Student: The target is a DUF736 domain-containing protein, with this sequence: MAKIGSFRQVSGELRGQIVTLSVQAKSVRIVADEQASGNAPSHRVYVGDVEVGAAWSKRTSDDRPYLSVKLDDPSFVAPIFAQLFAGEDGEHDLVWNRPARRERD

The starting minibinder is: GLSLEEIMVSDYLAEYILQRMRARGIPVTEELDDFLHSQEFDERFYPMIERDLRKQGISVLEYLESPDDEYLDELVEEVRRYIN

Modelled complex:
Amino acid sequence: MAKIGSFRQVSGELRGQIVTLSVQAKSVRIVADEQASGNAPSHRVYVGDVEVGAAWSKRTSDDRPYLSVKLDDPSFVAPIFAQLFAGEDGEHDLVWNRPARRERD
Amino acid sequence: GLSLEEIMVSDYLAEYILQRMRARGIPVTEELDDFLHSQEFDERFYPMIERDLRKQGISVLEYLESPDDEYLDELVEEVRRYIN
Repeated sequence: MAKIGSFRQVSGELRGQIVTLSVQAKSVRIVADEQASGNAPSHRVYVGDVEVGAAWSKRTSDDRPYLSVKLDDPSFVAPIFAQLFAGEDGEHDLVWNRPARRERD
Repeated sequence: GLSLEEIMVSDYLAEYILQRMRARGIPVTEELDDFLHSQEFDERFYPMIERDLRKQGISVLEYLESPDDEYLDELVEEVRRYIN
């Protein structure tokens, strides 16, 4: 698990940054899409005024709410998926996971 | 809902299904893409796949490490039926 971004609630939006070795986005906004219905994304993701992704409101099996974030750009080999979890005091962490085998039994 | 470990696996599974549809020339609509990333997929469709693979003695994550086209084709058809 890697934290690739940090967001705070500002003026009715989530604002923050996404930073990896190849992605350096300092002005990211996650904005609720009030026209969303059905399975459509609940939020859109912008860098400045450019839409770079979407997010879906979801809940874990423990009933913990989060945003499932999909980022896509022509320079990516494939879309990047990450999860945004609300913390206390309006702090939100965007976390990315590389698939890993979990040993059991 | 899915556990923390399963939520990222579900996203990768959805992407494999989409890639298989594209490889077969099946149109990928916005509605289909939205479904594969939705809570509905996580609650209704993903558990069926997890159960099917578990009967074969493997996890979804293990399957994604070496997916086979035959099962992906079955999943593509199940998704198309579910949406319609």

All structures and binding outcomes here are computed predictions, and none comes from an experiment.

In the first round, what do the binder mutations L4F/F35Y do?

Tutor: They are predicted to be harmless but bring no gain, so the starting design remains the running best. In helix 1, F4 keeps the leucine's contact with target F85 and adds target M1. Position 35, in helix 2, only grazes target N39 with either ring, and binder E40 loses its hydrogen bond to that asparagine.

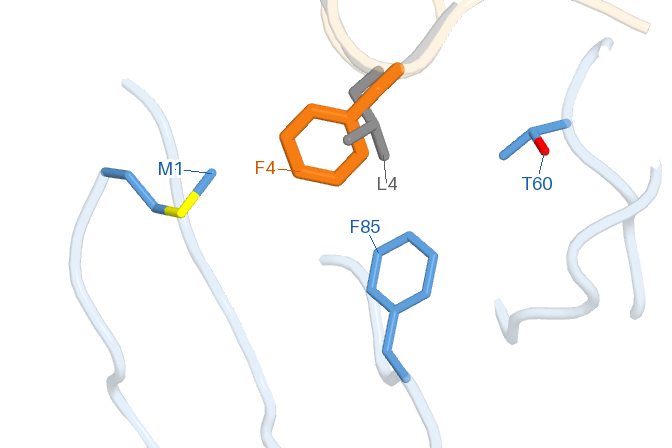
L4F is shown near target M1, T60 and F85, with the old side chain gray, the new one orange and target residues blue. Here and below, any dashes link polar atoms that lie close in one sampled model; the description keeps to bonds found in a majority of the models.

Student: What about L4P?

Tutor: This too is predicted to be harmless, and it is not kept. Proline gives up the contact with target F85, while binder E65 gains one with target R101. The leucine's packing may therefore be dispensable.

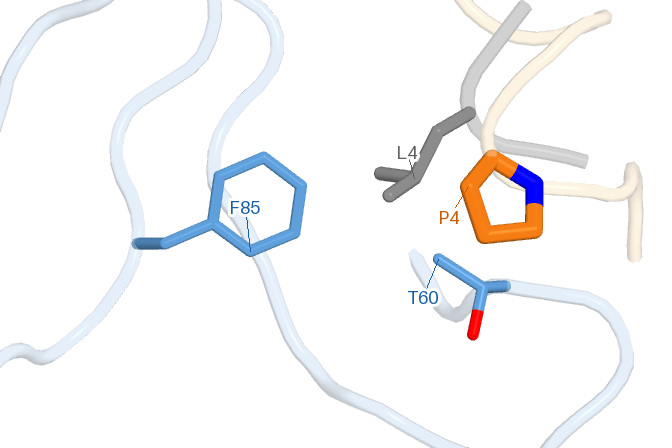
L4P is shown with target T60 and F85.

Student: How does E5Q/E65Y fare?

Tutor: The prediction is neutral, and the running best stands. Position 5, in helix 1, has no lasting target contact before or after. In helix 4, E65 skims target R101 whereas Y65 rests on target A100, with no evident benefit.

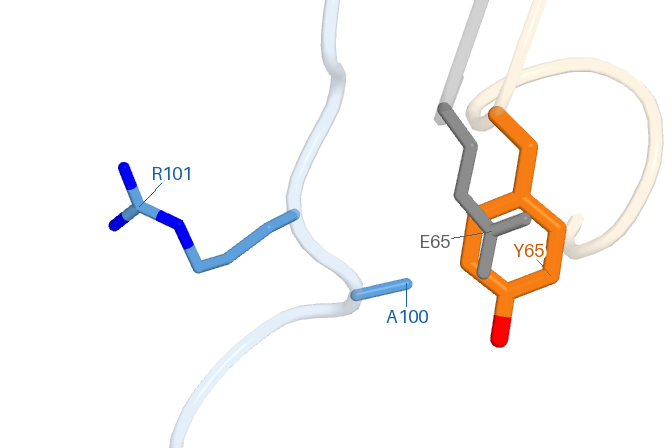
E65Y appears beside target A100 and R101.

Student: What happens with D42L?

Tutor: It is predicted to be harmful, so D42 stays. This helix 3 aspartate forms a salt bridge with target K58, whereas leucine only brushes target K58, R59 and Y66. Binder L2 also loses its backbone hydrogen bond to target S61. Binder D11 picks up a bridge to the lysine and L4 reaches target M1, but these apparently do not make up for the losses.

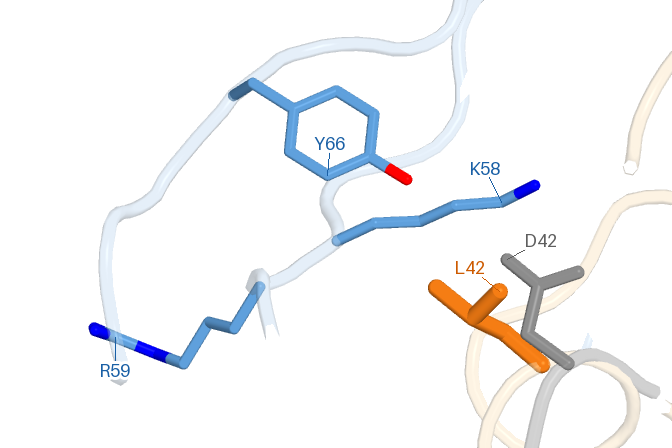
D42L is drawn with target K58, R59 and Y66.

Student: And E15D/H37F?

Tutor: The pair is predicted to be helpful and becomes the running best. In helix 1, the shorter D15 lies against target F81, where E15 met target P79. In helix 2, F37 retains the histidine's packing with target W56, K70 and F81 and its backbone hydrogen bond to target K58. A less polar ring plausibly suits those aromatic neighbors. Binder I7 also gains contact with target F85, and binder D11 a salt bridge with target K58. Neither mutation can be credited alone.

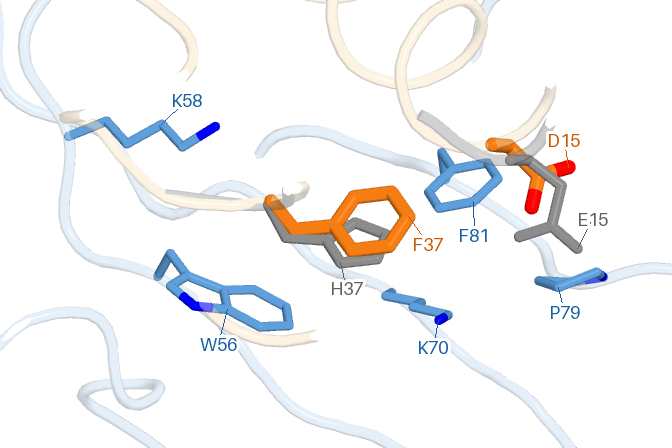
E15D/H37F is shown among target W56, K58, K70, P79 and F81.

Student: On that design, what does D34H/S38W do?

Tutor: It is predicted to be very harmful and is dropped. In helix 2, D34 sits against target N39 and A40, while H34 meets target N39, P41 and W56. In the following loop, S38 touches target N39, and tryptophan spreads onto target G38 and W56 as well. Binder E40 loses its hydrogen bond and packing with target N39. The added bulk may disturb a close polar fit.

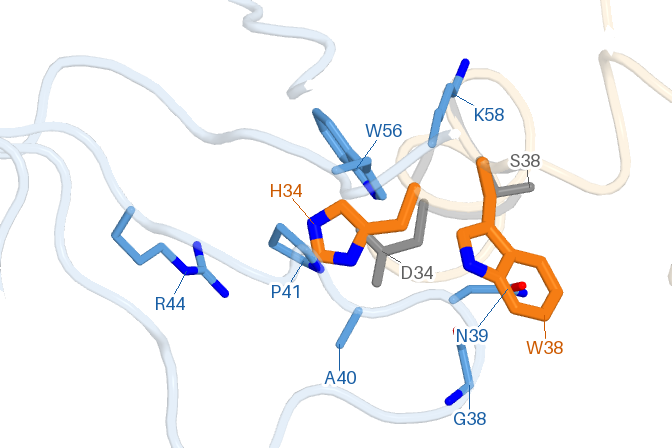
D34H/S38W is shown with target G38, N39, A40, P41, R44, W56 and K58.

Student: What comes of L2W/L4Q?

Tutor: A harmful effect is predicted, so both leucines stay. In the opening loop, W2 still hydrogen bonds through its backbone to target S61. Q4 trades packing against target F85 for glancing contacts with target M1, F85 and V95, and binder E40 stops packing against target N39. Since L4P loses the same F85 contact without penalty, that loss alone is a poor explanation.

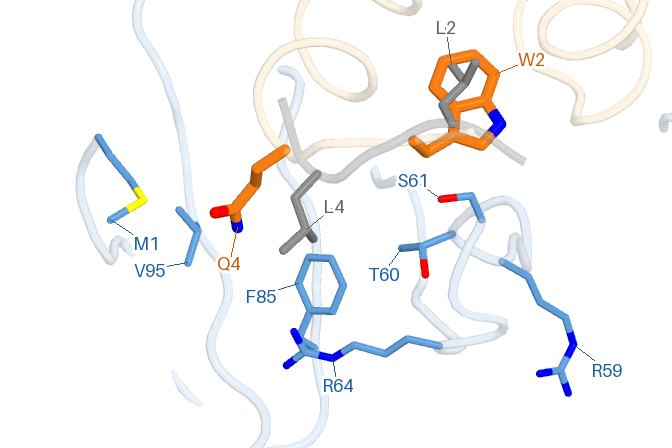
L2W/L4Q appears with target residues including M1, S61, F85 and V95.

Student: How about M8F?

Tutor: M8F is predicted to be helpful, and it joins the running best. Both side chains lie against target N97 from helix 1, but a flat, stiffer ring may fit there more snugly than flexible methionine. Binder D11 also gains a hydrogen bond to target Q83, which may contribute, though binder E40 loses its packing with target N39.

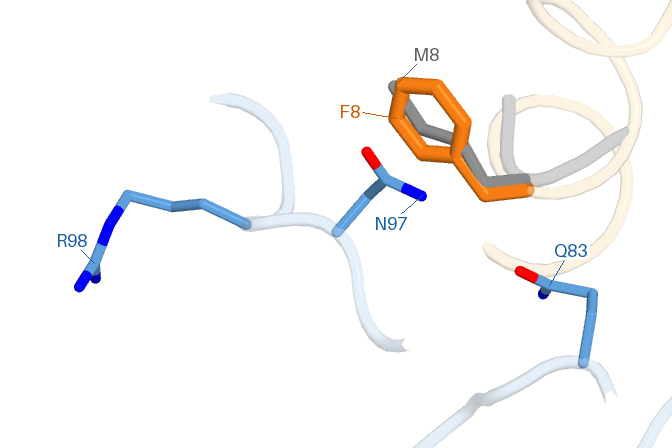
M8F is drawn beside target Q83, N97 and R98.

Student: What does Y12S/D42Q do?

Tutor: The predictions mark it as severely harmful, and it is discarded. In helix 1, Y12 packs against target F81 and P99 and hydrogen bonds to the backbone of target N97; serine scarcely reaches P99. Q42 hydrogen bonds to target K58 and Y66 but lacks the charge for a salt bridge. Either loss, or both, could be responsible.

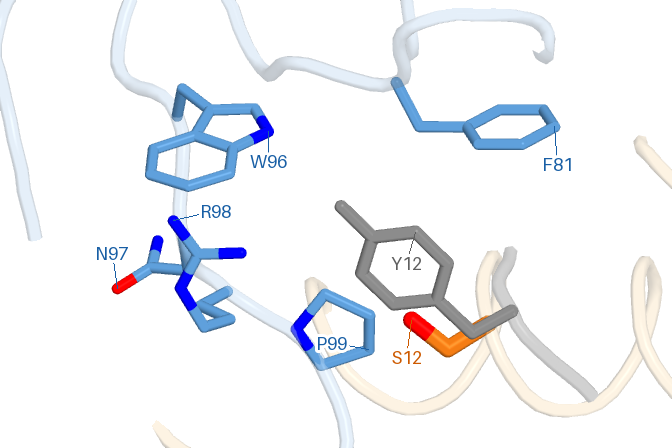
Y12S is shown with target F81, W96, N97, R98 and P99.

Student: And L61D?

Tutor: It is predicted to be harmless, leaving the running best unchanged. L61, in helix 4, only grazes target A100 in this design, and aspartate makes no lasting contact, so there seems little to lose.

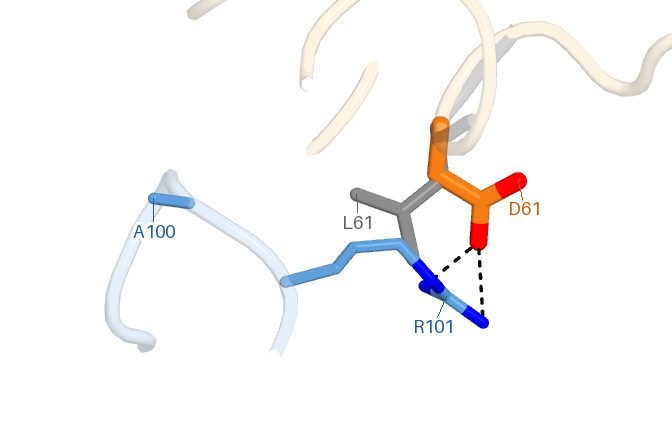
L61D appears near target A100 and R101.

Student: What is the outcome for Y12I/F37I?

Tutor: That pair is predicted to be very harmful and is not carried forward. The binder adopts a different pose, with I12 against target W56 and I37 packing and hydrogen bonding through its backbone with target R102. The original contacts of both rings are gone. Isoleucine is also hydrophobic, which suggests that shape matters here as well as nonpolar character.

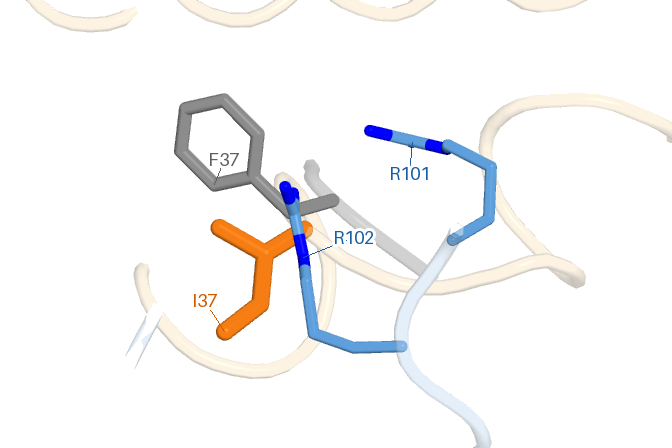
F37I is shown near target R101 and R102, with the old binder laid onto the new pose.

Student: How does L4P/D33Y compare?

Tutor: It comes out as harmless in the predictions, without displacing the running best. P4 leaves target F85 and skims target T60 and S61. In helix 2, D33's salt bridge with target K70 gives way to a tyrosine that hydrogen bonds to that lysine and packs against it and target W56, perhaps an even exchange. Binder D11 loses its hydrogen bond to target Q83.

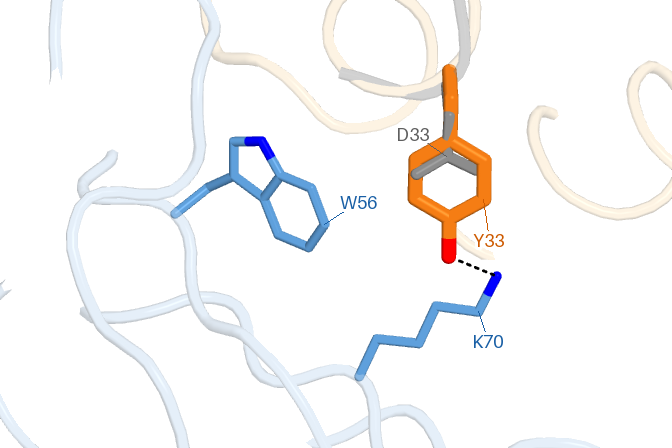
D33Y is drawn with target W56 and K70.

Student: What about S38Y?

Tutor: It is predicted to be strongly harmful, so serine stays. Binder S38 hydrogen bonds to target N39 in the running best. Tyrosine touches target G38, N39 and W56, but both that bond and the one from binder E40 to N39 disappear. This echoes the round with S38W and suggests that the loop needs a small residue to preserve its polar contacts.

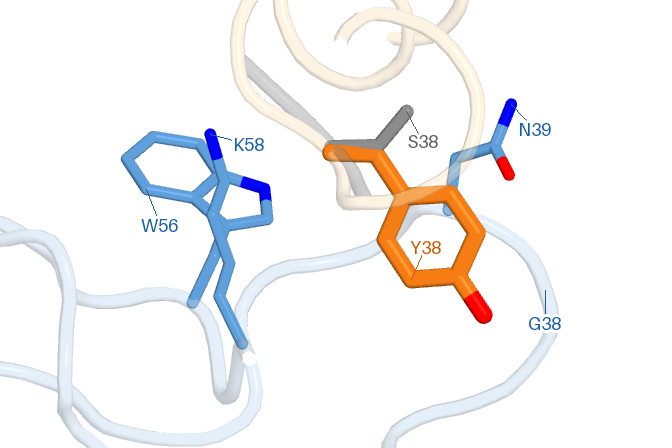
S38Y is shown among target G38, N39, W56 and K58.

Student: And L4P alone, on the current running best?

Tutor: Once again it is predicted to be harmless and is not adopted. Proline gives up target F85 and only brushes target S61, further evidence that this packing is optional.

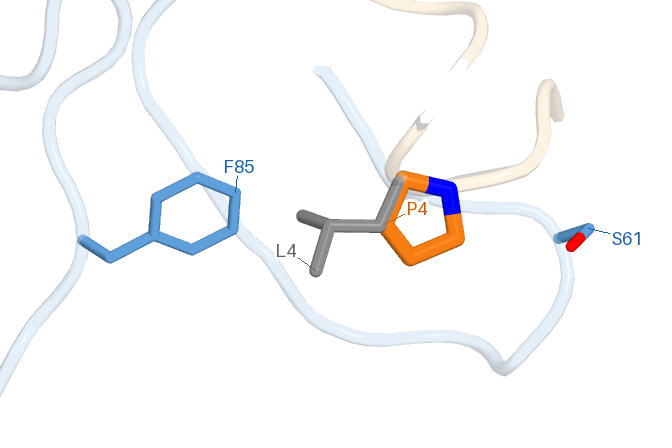
L4P appears with target S61 and F85.

Student: What follows from D34S/L64D?

Tutor: The predicted effect is harmful, and the running best holds. S34 replaces the aspartate's packing against target N39 and A40 with a backbone hydrogen bond to target W56. In helix 4, L64 has no stable target contact, and D64 just reaches target R101 and E103. Binder Y16 and Y63 gain contact with target R102. Losing D34's fit may be the cost, but the two mutations cannot be separated.

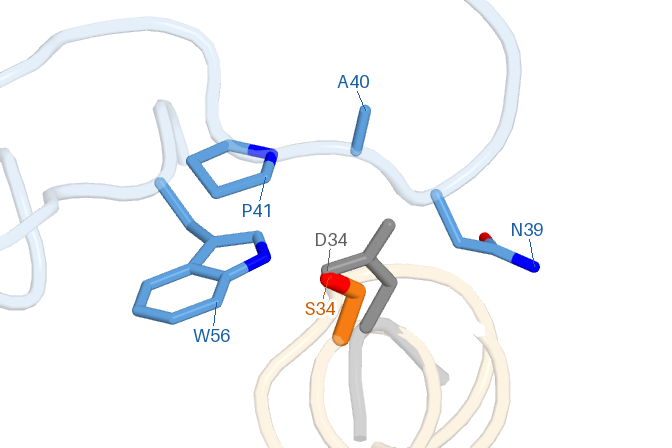
D34S is drawn beside target N39, A40, P41 and W56.

Student: How does Y12E/E65D turn out?

Tutor: It is predicted to be highly harmful and is set aside. The pose shifts, and neither new residue holds a target contact. The tyrosine's packing and hydrogen bond vanish, along with E65's contact with target A100 and binder D11's bond to target Q83. Every round replacing Y12 fares far worse, which points to its importance, although each includes a second mutation.

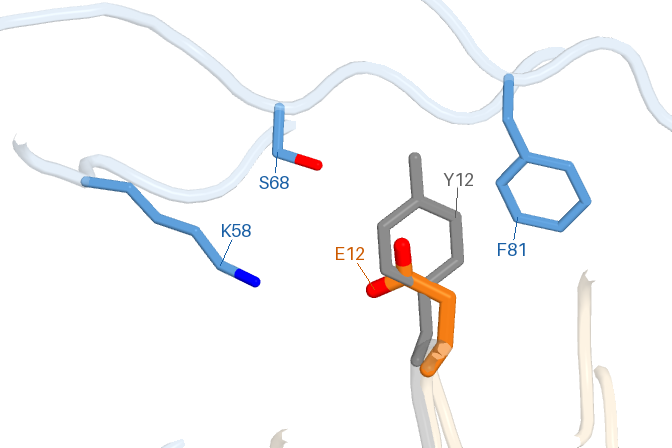
Y12E is shown with target K58, S68 and F81, with the old binder laid onto the new pose.

Student: What does Y16A do?

Tutor: The mutation is predicted to be harmless, with no gain to carry forward. Neither residue at this helix 1 position keeps a contact with the target, which probably explains why this tyrosine can be spared.

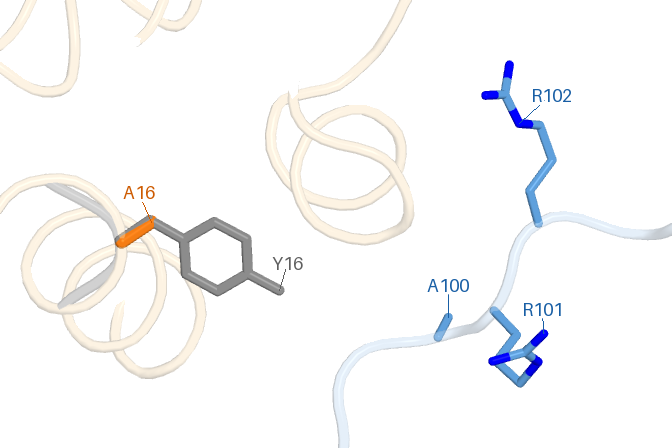
Y16A appears with target A100, R101 and R102.

Student: Which design is best overall?

Tutor: The one carrying M8F/E15D/H37F, which is predicted to be far better than the start and has a confidently modelled interface. Its sequence is: GLSLEEIFVSDYLADYILQRMRARGIPVTEELDDFLFSQEFDERFYPMIERDLRKQGISVLEYLESPDDEYLDELVEEVRRYIN

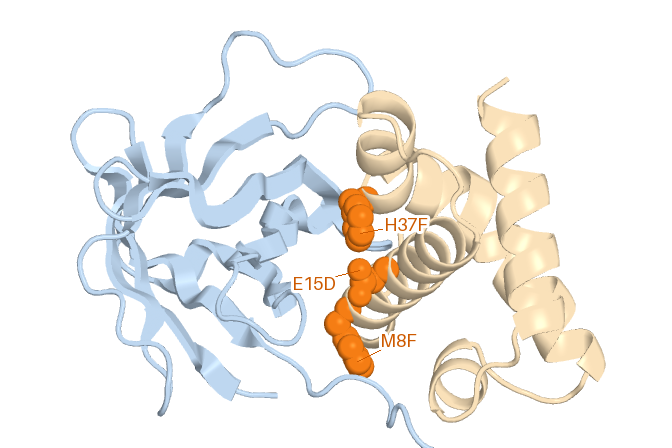
The whole final complex is shown with the target pale blue, the binder pale orange and the side chains that differ from the start as orange spheres.

Student: So what does this target want from a binder?

Tutor: The predictions favor aromatic side chains at three binder positions: F8 against target N97, Y12 against target F81 and P99, and F37 against target W56, K70 and F81. Only F8's benefit is isolated; F37's is shared with D15, which also meets target F81.

Around those rings, they favor compact polar residues. Binder D11 and D42 pair their negative charges with target K58, while binder D34, S38 and E40 fit around target N39. There is more freedom at binder position 33, where tyrosine can serve target K70, at position 4, which accepts proline, and at peripheral positions such as 5, 16 and 61.

The predictions argue against bulk at binder position 38, removing the charge at 42, or giving up the rings at 12 and 37. Touching more of the target is no gain in itself, especially when it costs the hydrogen bonds to target N39.